Designing a Binder for a Bacillales Phage Tail Protein

The target is a phage tail protein from Bacillales, possibly a single domain of it: MNMAVIGTYGPLVFQVSSDKIQTIADVERDNKERWHNHELDGLKPVPEYIGPGLDEMSFTIEFSAFLGVNPLNEMDRLVRMSRNGEKHPLVIGGKGFGFKKWYIESVGQTIEEIDNKGRILTVKSKVKLVEDPW

The starting minibinder, our first baseline: SKVKIRIRVADPNVLDMITRIIDRIRSHRKGSNKKSKIKVEITDTRDHVDYTIRFGKEREFDEELEKELREIGDDMEVEVEDN

A model of the two together, with the target as the first chain:
């Protein structure tokens, strides 16, 4: 009955409960700054700070039939979110990453367990997000 | 030996294609002792999604299976590495 919600990315909920386990791993953030180098003949260039770039986030999520999740449905949901250009806040551990939203740049889906009837049992999905500051 | 299969598609039915590929590879048996580790990589260019299918054990792979898989995949490359 009780569940622990670890975080969200829109309709994608990271949770642990008696009926469903869907958690994230390998969370990475890459902060970007933009610079331009002005070339000088025979000398080191002059760097000029242009401004902040768009940050990137990535995480891996496991969809497992053994953990109360339908892997095919969740694979399909991620693709639809990406195709539709959905932008959502990312919340992990009760903390959001500011007021900004993130869009899906790419998804990599690895099918790791298949049963003896050909049904997909376990998928690991790596999701790459890019900041939308507007 | 290792067999890597690469498929490029722009088709909304990629999940159906994946299940058909799995079924054909899983069911293909000729009684050969020569087996390969098969890896299938699919790039969905419409939705910008990459799929990797890993089979847990080595399986038979021959020209008949390759022909069947080419009927499923549109733009397929097959690499075979013999050791």
């Amino acid at each position: 009955m009780n569940m622990a919600v670890i975080g969200t990315y829109g309709p994608l909920v990271f949770q642990v409960s008696s009926d469903k386990i869907q958690t994230i791993a390998d969370v990475e953030r890459d902060n970007k700054e933009r610079w331009h180098n002005h070339e000088l003949d025979g000398l080191k260039p002059v760097p000029e700070y242009i401004g902040p770039g768009l940050d990137e986030m990535s995480f891996t999520i496991e969809f497992s039939a053994f953990l109360g999740v339908n892997p095919l449905n969740e694979m399909d949901r991620l693709v639809r979110m990406s195709r539709n250009g959905e932008k959502h806040p990312l919340v992990i551990g009760g903390k959001g990453f500011g007021f900004k939203k993130w869009y899906i740049e790419s998804v990599g889906q690895t099918i790791e367990e298949i049963d003896n009837k050909g049904r997909i049992l376990t998928v690991k999905s790596k999701v790459k997000l890019v900041e939308d500051p507007w | 030996s290792k067999v890597k299969i690469r498929i490029r598609v722009a088709d909304p039915n990629v999940l159906d294609m994946i299940t058909r590929i799995i079924d054909r590879i899983r069911s293909h048996r000729k009684g050969s002792n020569k087996k390969s580790k098969i890896k299938v990589e699919i790039t969905d260019t419409r939705d910008h999604v990459d799929y990797t299918i890993r089979f847990g054990k080595e399986r038979e792979f021959d020209e008949e299976l390759e022909k069947e898989l080419r009927e499923i995949g549109d733009d397929m490359e097959v690499e075979v590495e013999d050791n």

Every structure and binding outcome here comes from computation, not from experiment.

Mutant 1. Can we order I22Q+H48R without worrying about losing binding? Prediction: no, binding likely drops sharply. I22, on the binder's first helix, nestles against target I114, G118 and I120, while H48, on its third strand, only grazes target E105, S106 and V107. The mutant cannot be placed reliably on the target. Putting polar glutamine into a hydrophobic patch is a plausible cause, though H48R may contribute.

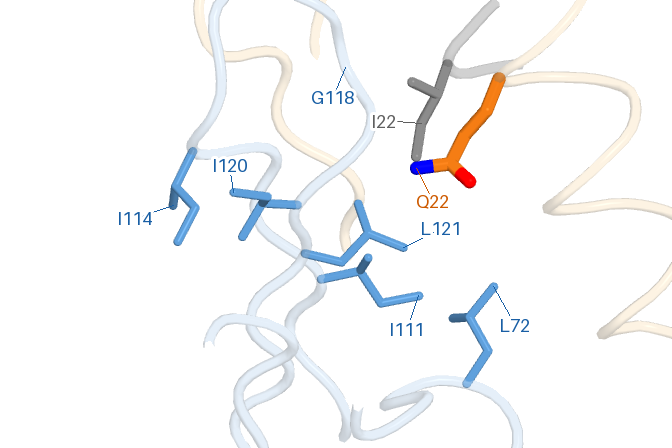
I22Q near target I114, G118 and I120, with the old side chain gray, the new one orange and target residues blue. Only one of the repeated predictions is pictured each time, with dashes for its possible hydrogen bonds; a bond that most other predictions lack is treated as absent in the text.

Mutant 2. How does V49L+T52A alter the interaction with the target? Prediction: the interaction is diminished. In the binder's third strand, V49 touches target V79, V107 and Q109; leucine keeps only V107 and reaches target R83 instead. A52 retains threonine's backbone hydrogen bonds to target Q109 and I111 and its contact with target T110. Both changes remove a beta-branched side chain, the kind that favors strands, so they may weaken the pairing with the target's strand.

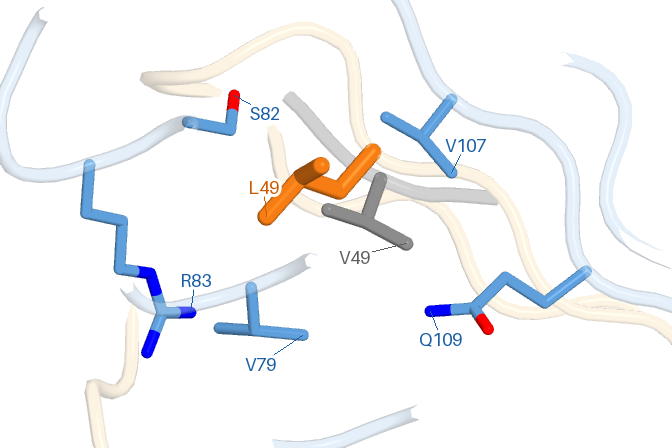
V49L with target V79, R83, V107 and Q109.

Mutant 3. True or false: I18W and the baseline bind about equally? Prediction: false, the mutant binds far worse. I18, in the binder's first helix, just brushes target I111 and I120, and with tryptophan there is no convincing model of the complex. Light contact need not mean spare room: the large ring probably crowds the interface or the binder's own core.

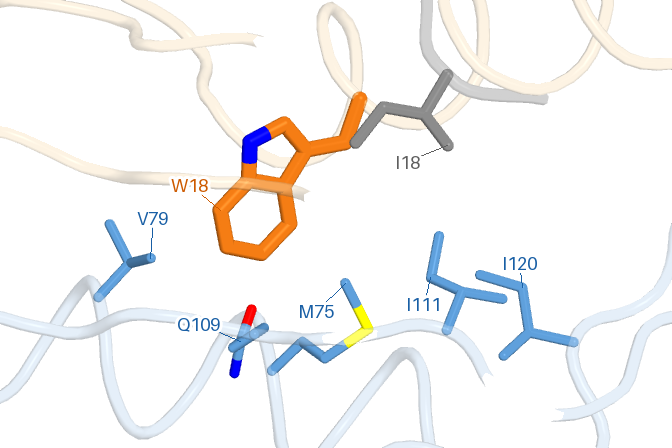
I18W with target M75, I111 and I120.

Mutant 4. How does R26K+D47E look for binding? Prediction: poor, binding deteriorates. R26, in the binder's first helix, hydrogen-bonds to the backbone of target N116 and rests against target K117. Binder loop residue D47 touches target V79 and forms a salt bridge with target R83. Both changes conserve charge, yet no dependable binding arrangement emerges. Side-chain shape or reach may matter at either site.

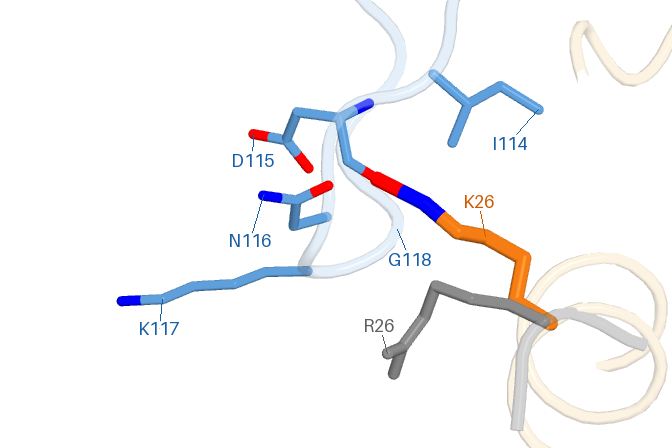
R26K beside target N116 and K117.

Mutant 5. Is binding preserved in L15G+T52N? Prediction: no, it is greatly reduced. L15, in the binder's first helix, lies against target D76, and T52 helps pair the third strand with the target. The mutant's placement is uncertain. Glycine removes a side chain and tends to loosen helices, while asparagine suits strands less well than threonine, so either could be responsible.

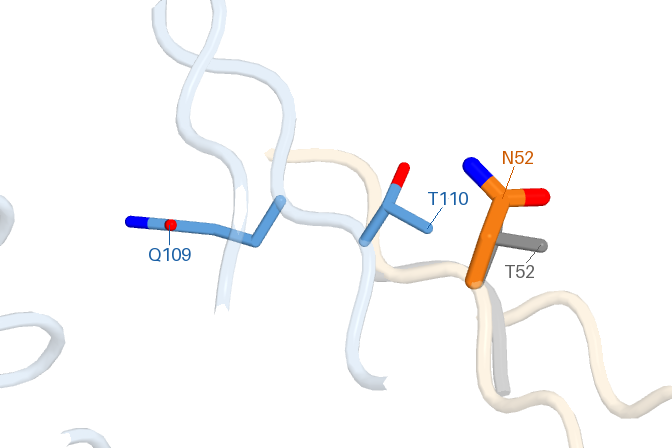
T52N beside target Q109 and T110.

Mutant 6. Is V49I+R54L safe to order? Prediction: yes, binding should improve. Both changes lie in the binder's third strand. I49 keeps target V79 and V107 but gives up Q109. L54 retains arginine's backbone hydrogen bonding with target I111 and adds side-chain contact with target T110, which may help seal the paired strands. Elsewhere, binder D44 gains a salt bridge to target R83, binder H48 meets target S106, and binder D47 leaves target V79. Those same shifts occur in mutant 2, so they hardly explain the gain. This mutant becomes the baseline.

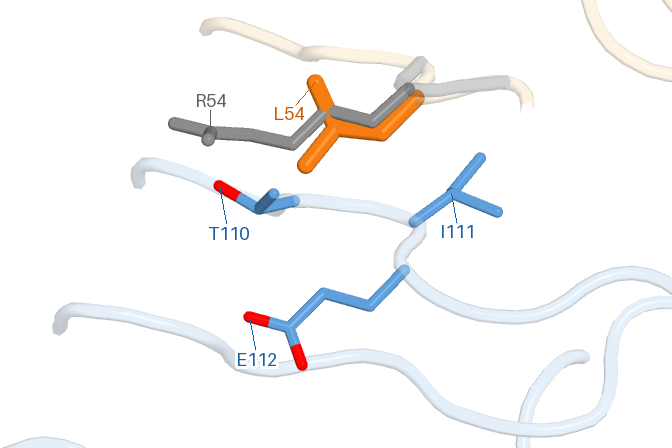
R54L with target T110, I111 and E112.

Mutant 7. What does R26K+I53Y do to the interaction? Prediction: it is severely diminished. In the baseline, binder R26 bonds to the backbone of target N116, and I53, in the third strand, sits against target I111. No credible complex is found for the mutant. Tyrosine may be too bulky for isoleucine's place, but R26K also appears in mutant 4, so we cannot blame tyrosine alone.

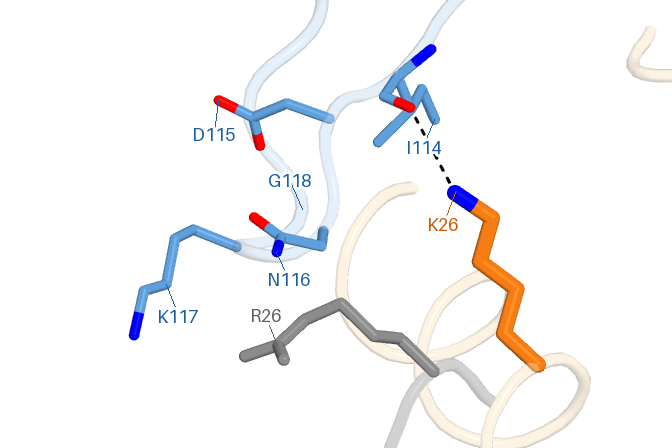
R26K near target N116, K117 and G118.

Mutant 8. True or false: R26E+G56K binds about as well as the baseline? Prediction: false, the mutant binds better. Binder E26 gives up arginine's contacts with target N116 and K117 and only skims target G118, so that hydrogen bond seems dispensable. In the loop after the binder's third strand, G56 has no consistent partner, whereas K56 forms a salt bridge with target E113. That bridge is a likely benefit, and a negative charge may also sit better near target K117. Both changes enter the baseline.

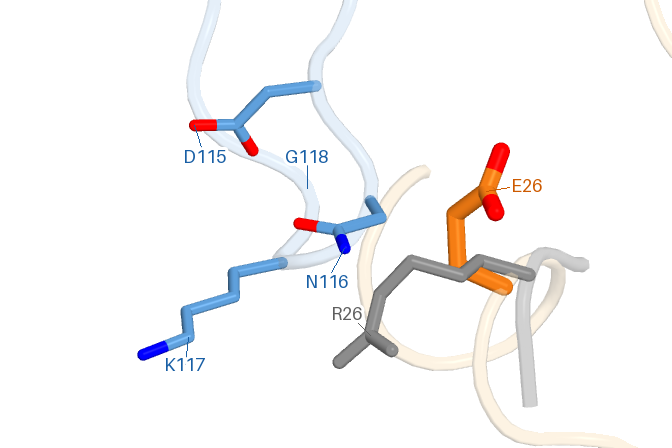
R26E near target N116, K117 and G118.

Mutant 9. How does D50E look? Prediction: unfavorable, binding weakens. This residue in the binder's third strand makes backbone hydrogen bonds to target V107 and Q109 both before and after the change. The charge is the same and the side chain is just one carbon longer. The contacts do not explain the loss.

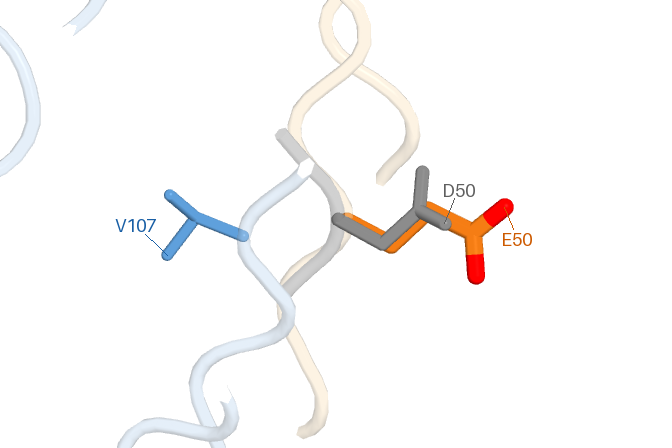
D50E beside target V107.

Mutant 10. Does I53R preserve binding? Prediction: no, it falls steeply. Binder I53 makes a hydrophobic contact with target I111, and arginine alone is enough to leave the complex without a trustworthy model. Taken with the tyrosine in mutant 7, this suggests a snug, nonpolar site that tolerates neither charge nor extra bulk.

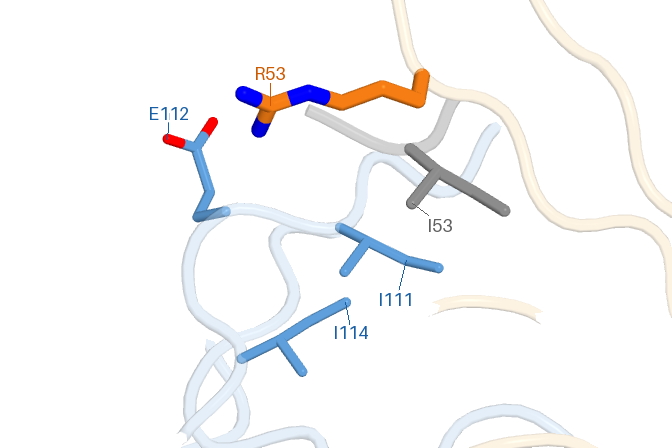
I53R with target I111, E112 and I114.

Mutant 11. Can we order L15D+L54M without risking binding? Prediction: no, expect a large drop. Binder L15 now lies against target M75 and D76. Aspartate loses that packing and brings a negative charge close to D76. Binder M54 keeps leucine's contacts with target T110 and I111, and binder I18 gains contact with target I111. Lost packing and repulsion at position 15 are the likelier causes, although the methionine is not tested separately.

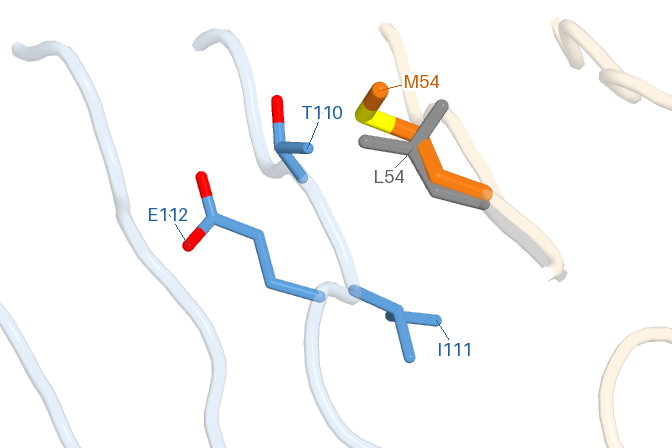
L54M with target T110, I111 and E112.

Mutant 12. How does R46Y affect the interaction? Prediction: the interaction is enhanced. R46, in the loop before the binder's third strand, holds a positive charge near target R83. Tyrosine removes that repulsion and lies against R83, plausibly because an aromatic ring pairs well with arginine's flat, charged end. Binder L54 also picks up target E112. R46Y joins the baseline.

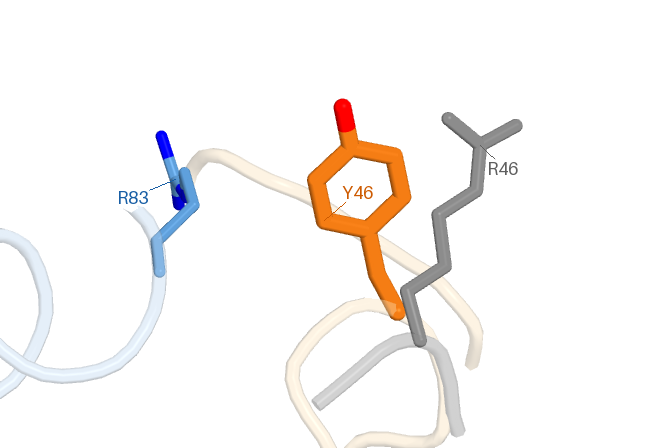
R46Y beside target R83.

Mutant 13. True or false: Y46D+T52Y matches the baseline in binding? Prediction: false, it binds much worse. Binder D46 has no lasting target contact, even though its charge is opposite to that of target R83, where tyrosine rested. Binder Y52 keeps threonine's contacts with target Q109, T110 and I111. Binder H48 gains backbone bonding to target V107, while binder L54 loses target E112. Losing the ring against R83 probably hurts, and so may losing the strand-favoring threonine.

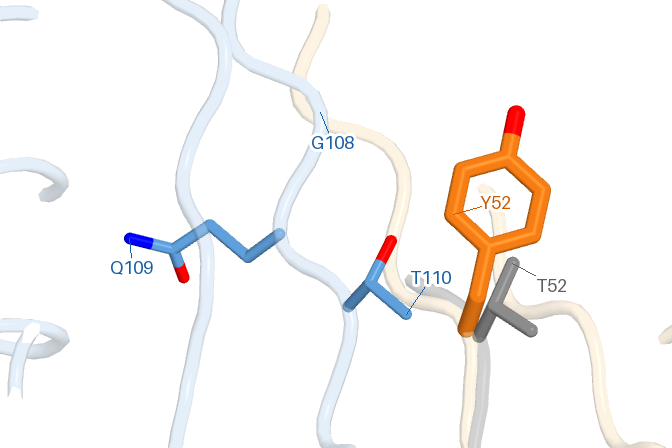
T52Y with target G108, Q109 and T110.

Mutant 14. What is the outlook for P12K+I53V? Prediction: very poor, binding deteriorates badly. The backbone of binder loop residue P12 hydrogen-bonds to target R83, but K12 scarcely reaches it. Binder V53 still touches target I111, with one carbon fewer, and binder L54 loses target E112. Lysine may relax a loop that proline holds in shape while adding an unwelcome positive charge; valine may also underfill its site.

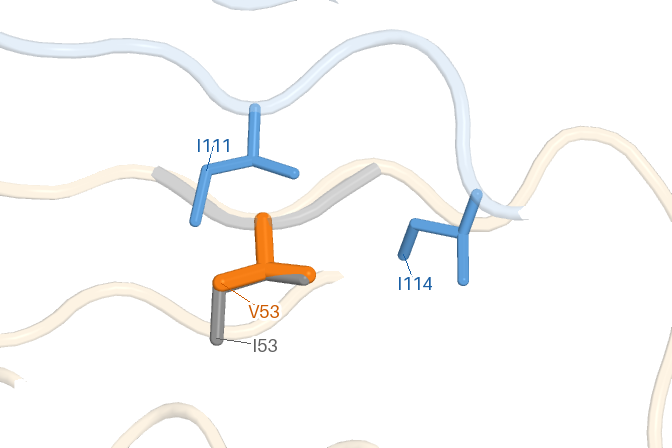
I53V with target I111 and I114.

Mutant 15. Is binding preserved in I49V+L69I? Prediction: yes, essentially preserved. Binder V49 touches target V79 and V107 just as isoleucine does, and binder D47 regains target V79. Position 69, in the binder's second helix, makes no regular target contact with either side chain. Valine and isoleucine thus seem interchangeable at 49, which hints that R54L supplies the gain in mutant 6. The baseline stays, with I49 and L69.

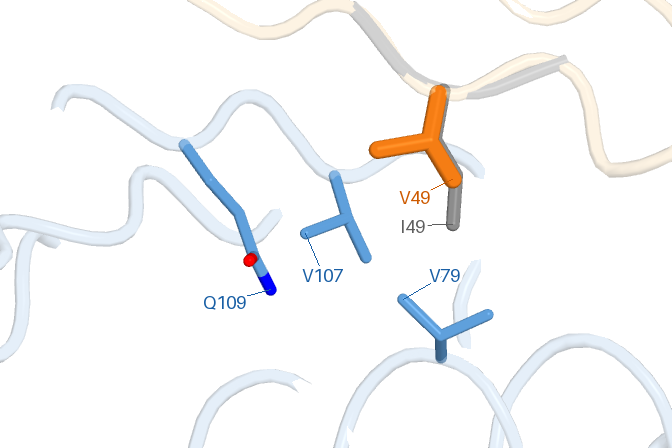
I49V with target V79, V107 and Q109.

Mutant 16. Could we order T19Y+Y46D and count on keeping binding? Prediction: no, binding likely drops a long way. Position 19, in the binder's first helix, touches target L72 as either threonine or tyrosine, while binder D46 again loses the contact with target R83. Binder I18 gains target I111 and binder D44 bridges to R83, but binder L15, I53 and L54 lose target M75, I111 and E112, respectively. The larger side chain at 19 may shift the whole fit, though Y46D is also a suspect.

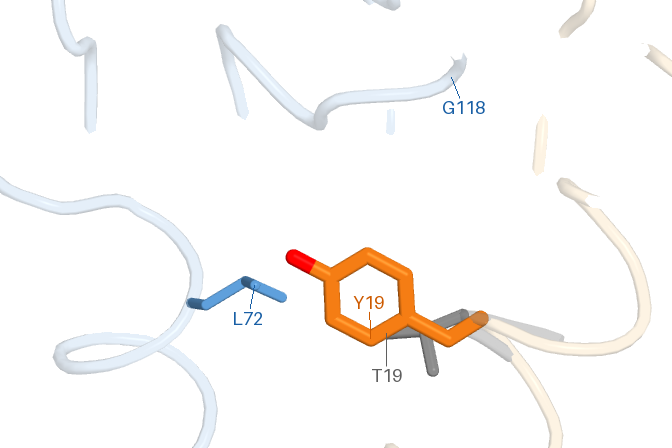
T19Y near target L72 and G118.

Mutant 17. How does P12R+L15K change the interaction? Prediction: it is strongly diminished. Binder R12 loses proline's backbone bond to target R83. Binder L15 touches target L72, M75 and D76; lysine keeps L72 and D76 and adds a salt bridge to D76, but loses M75. Binder I18 gains target I111, while binder T19 and L54 lose target L72 and E112, respectively. The new bridge apparently cannot make up for the disturbed loop and lost packing.

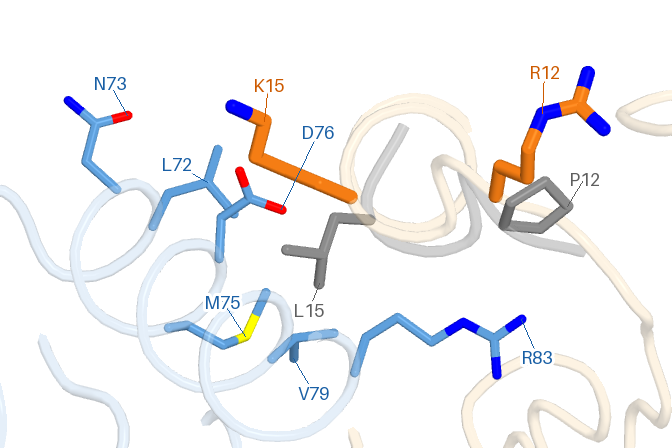
L15K+P12R with target L72, M75, D76 and R83.

Mutant 18. True or false: L15M+Y51V and the baseline bind about equally? Prediction: false, the mutant binds far worse. Binder M15 keeps target M75 and D76 but loses L72. In the third strand, binder Y51 spans target M75 and Q109, whereas valine touches only target I111. Binder I49 also loses target V107. Both replacements are hydrophobic, so size and shape probably matter here, with valine perhaps leaving a gap where the ring was.

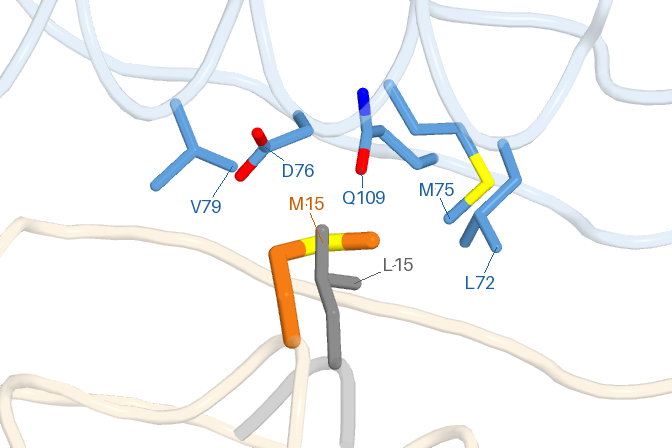
L15M with target L72, M75 and D76.

The best design is mutant 12, which carries R26E+R46Y+V49I+R54L+G56K. It has a confidently modelled interface and is predicted to bind far better than the starting design: SKVKIRIRVADPNVLDMITRIIDRIESHRKGSNKKSKIKVEITDTYDHIDYTILFKKEREFDEELEKELREIGDDMEVEVEDN

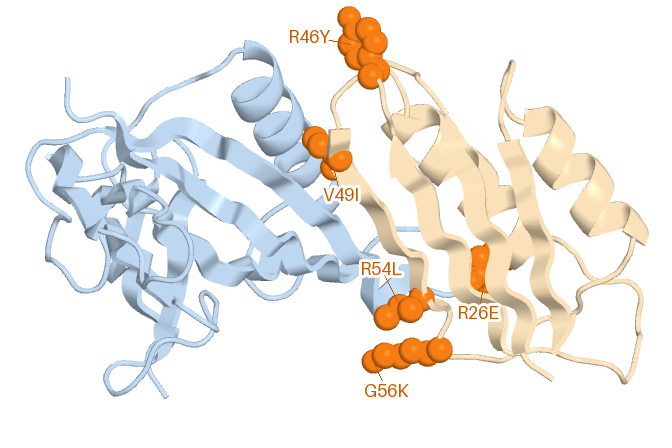
The final complex, with the target pale blue, the binder pale orange and the side chains that differ from the start as orange spheres.

What does this target want from a binder? The predictions favor a strand that pairs with the target's own, through backbone hydrogen bonds from binder D50, T52 and L54 to target Q109 and I111. Along that strand they favor valine or isoleucine at 49 against target V79 and V107, tyrosine at 51 against target M75 and Q109, isoleucine at 53 against target I111, and leucine at 54 across target T110 and E112. Binder F55 covers target I114, and aspartate at 50 and threonine at 52 are best retained.

On the binder's first helix, the predictions favor L15 against target L72, M75 and D76, a modest side chain such as T19 beside target L72, and I22 against target I114, G118 and I120. Around target R83 they favor an aromatic ring at binder position 46, a salt bridge from binder D47 and a backbone bond from binder P12. At the other end of the strand, they favor binder K56 paired with target E113, accompanied by glutamate at binder position 26.

The clearest things to avoid, each seen as a single change, are tryptophan at binder position 18, arginine at 53, glutamate at 50 and arginine at 46. Paired changes also warn, less decisively, against replacing binder P12, L15, I22 or Y51, and against lysine at 26 or aspartate at 46. Overall, the predictions favor keeping the close hydrophobic fit intact and finding gains around its edges.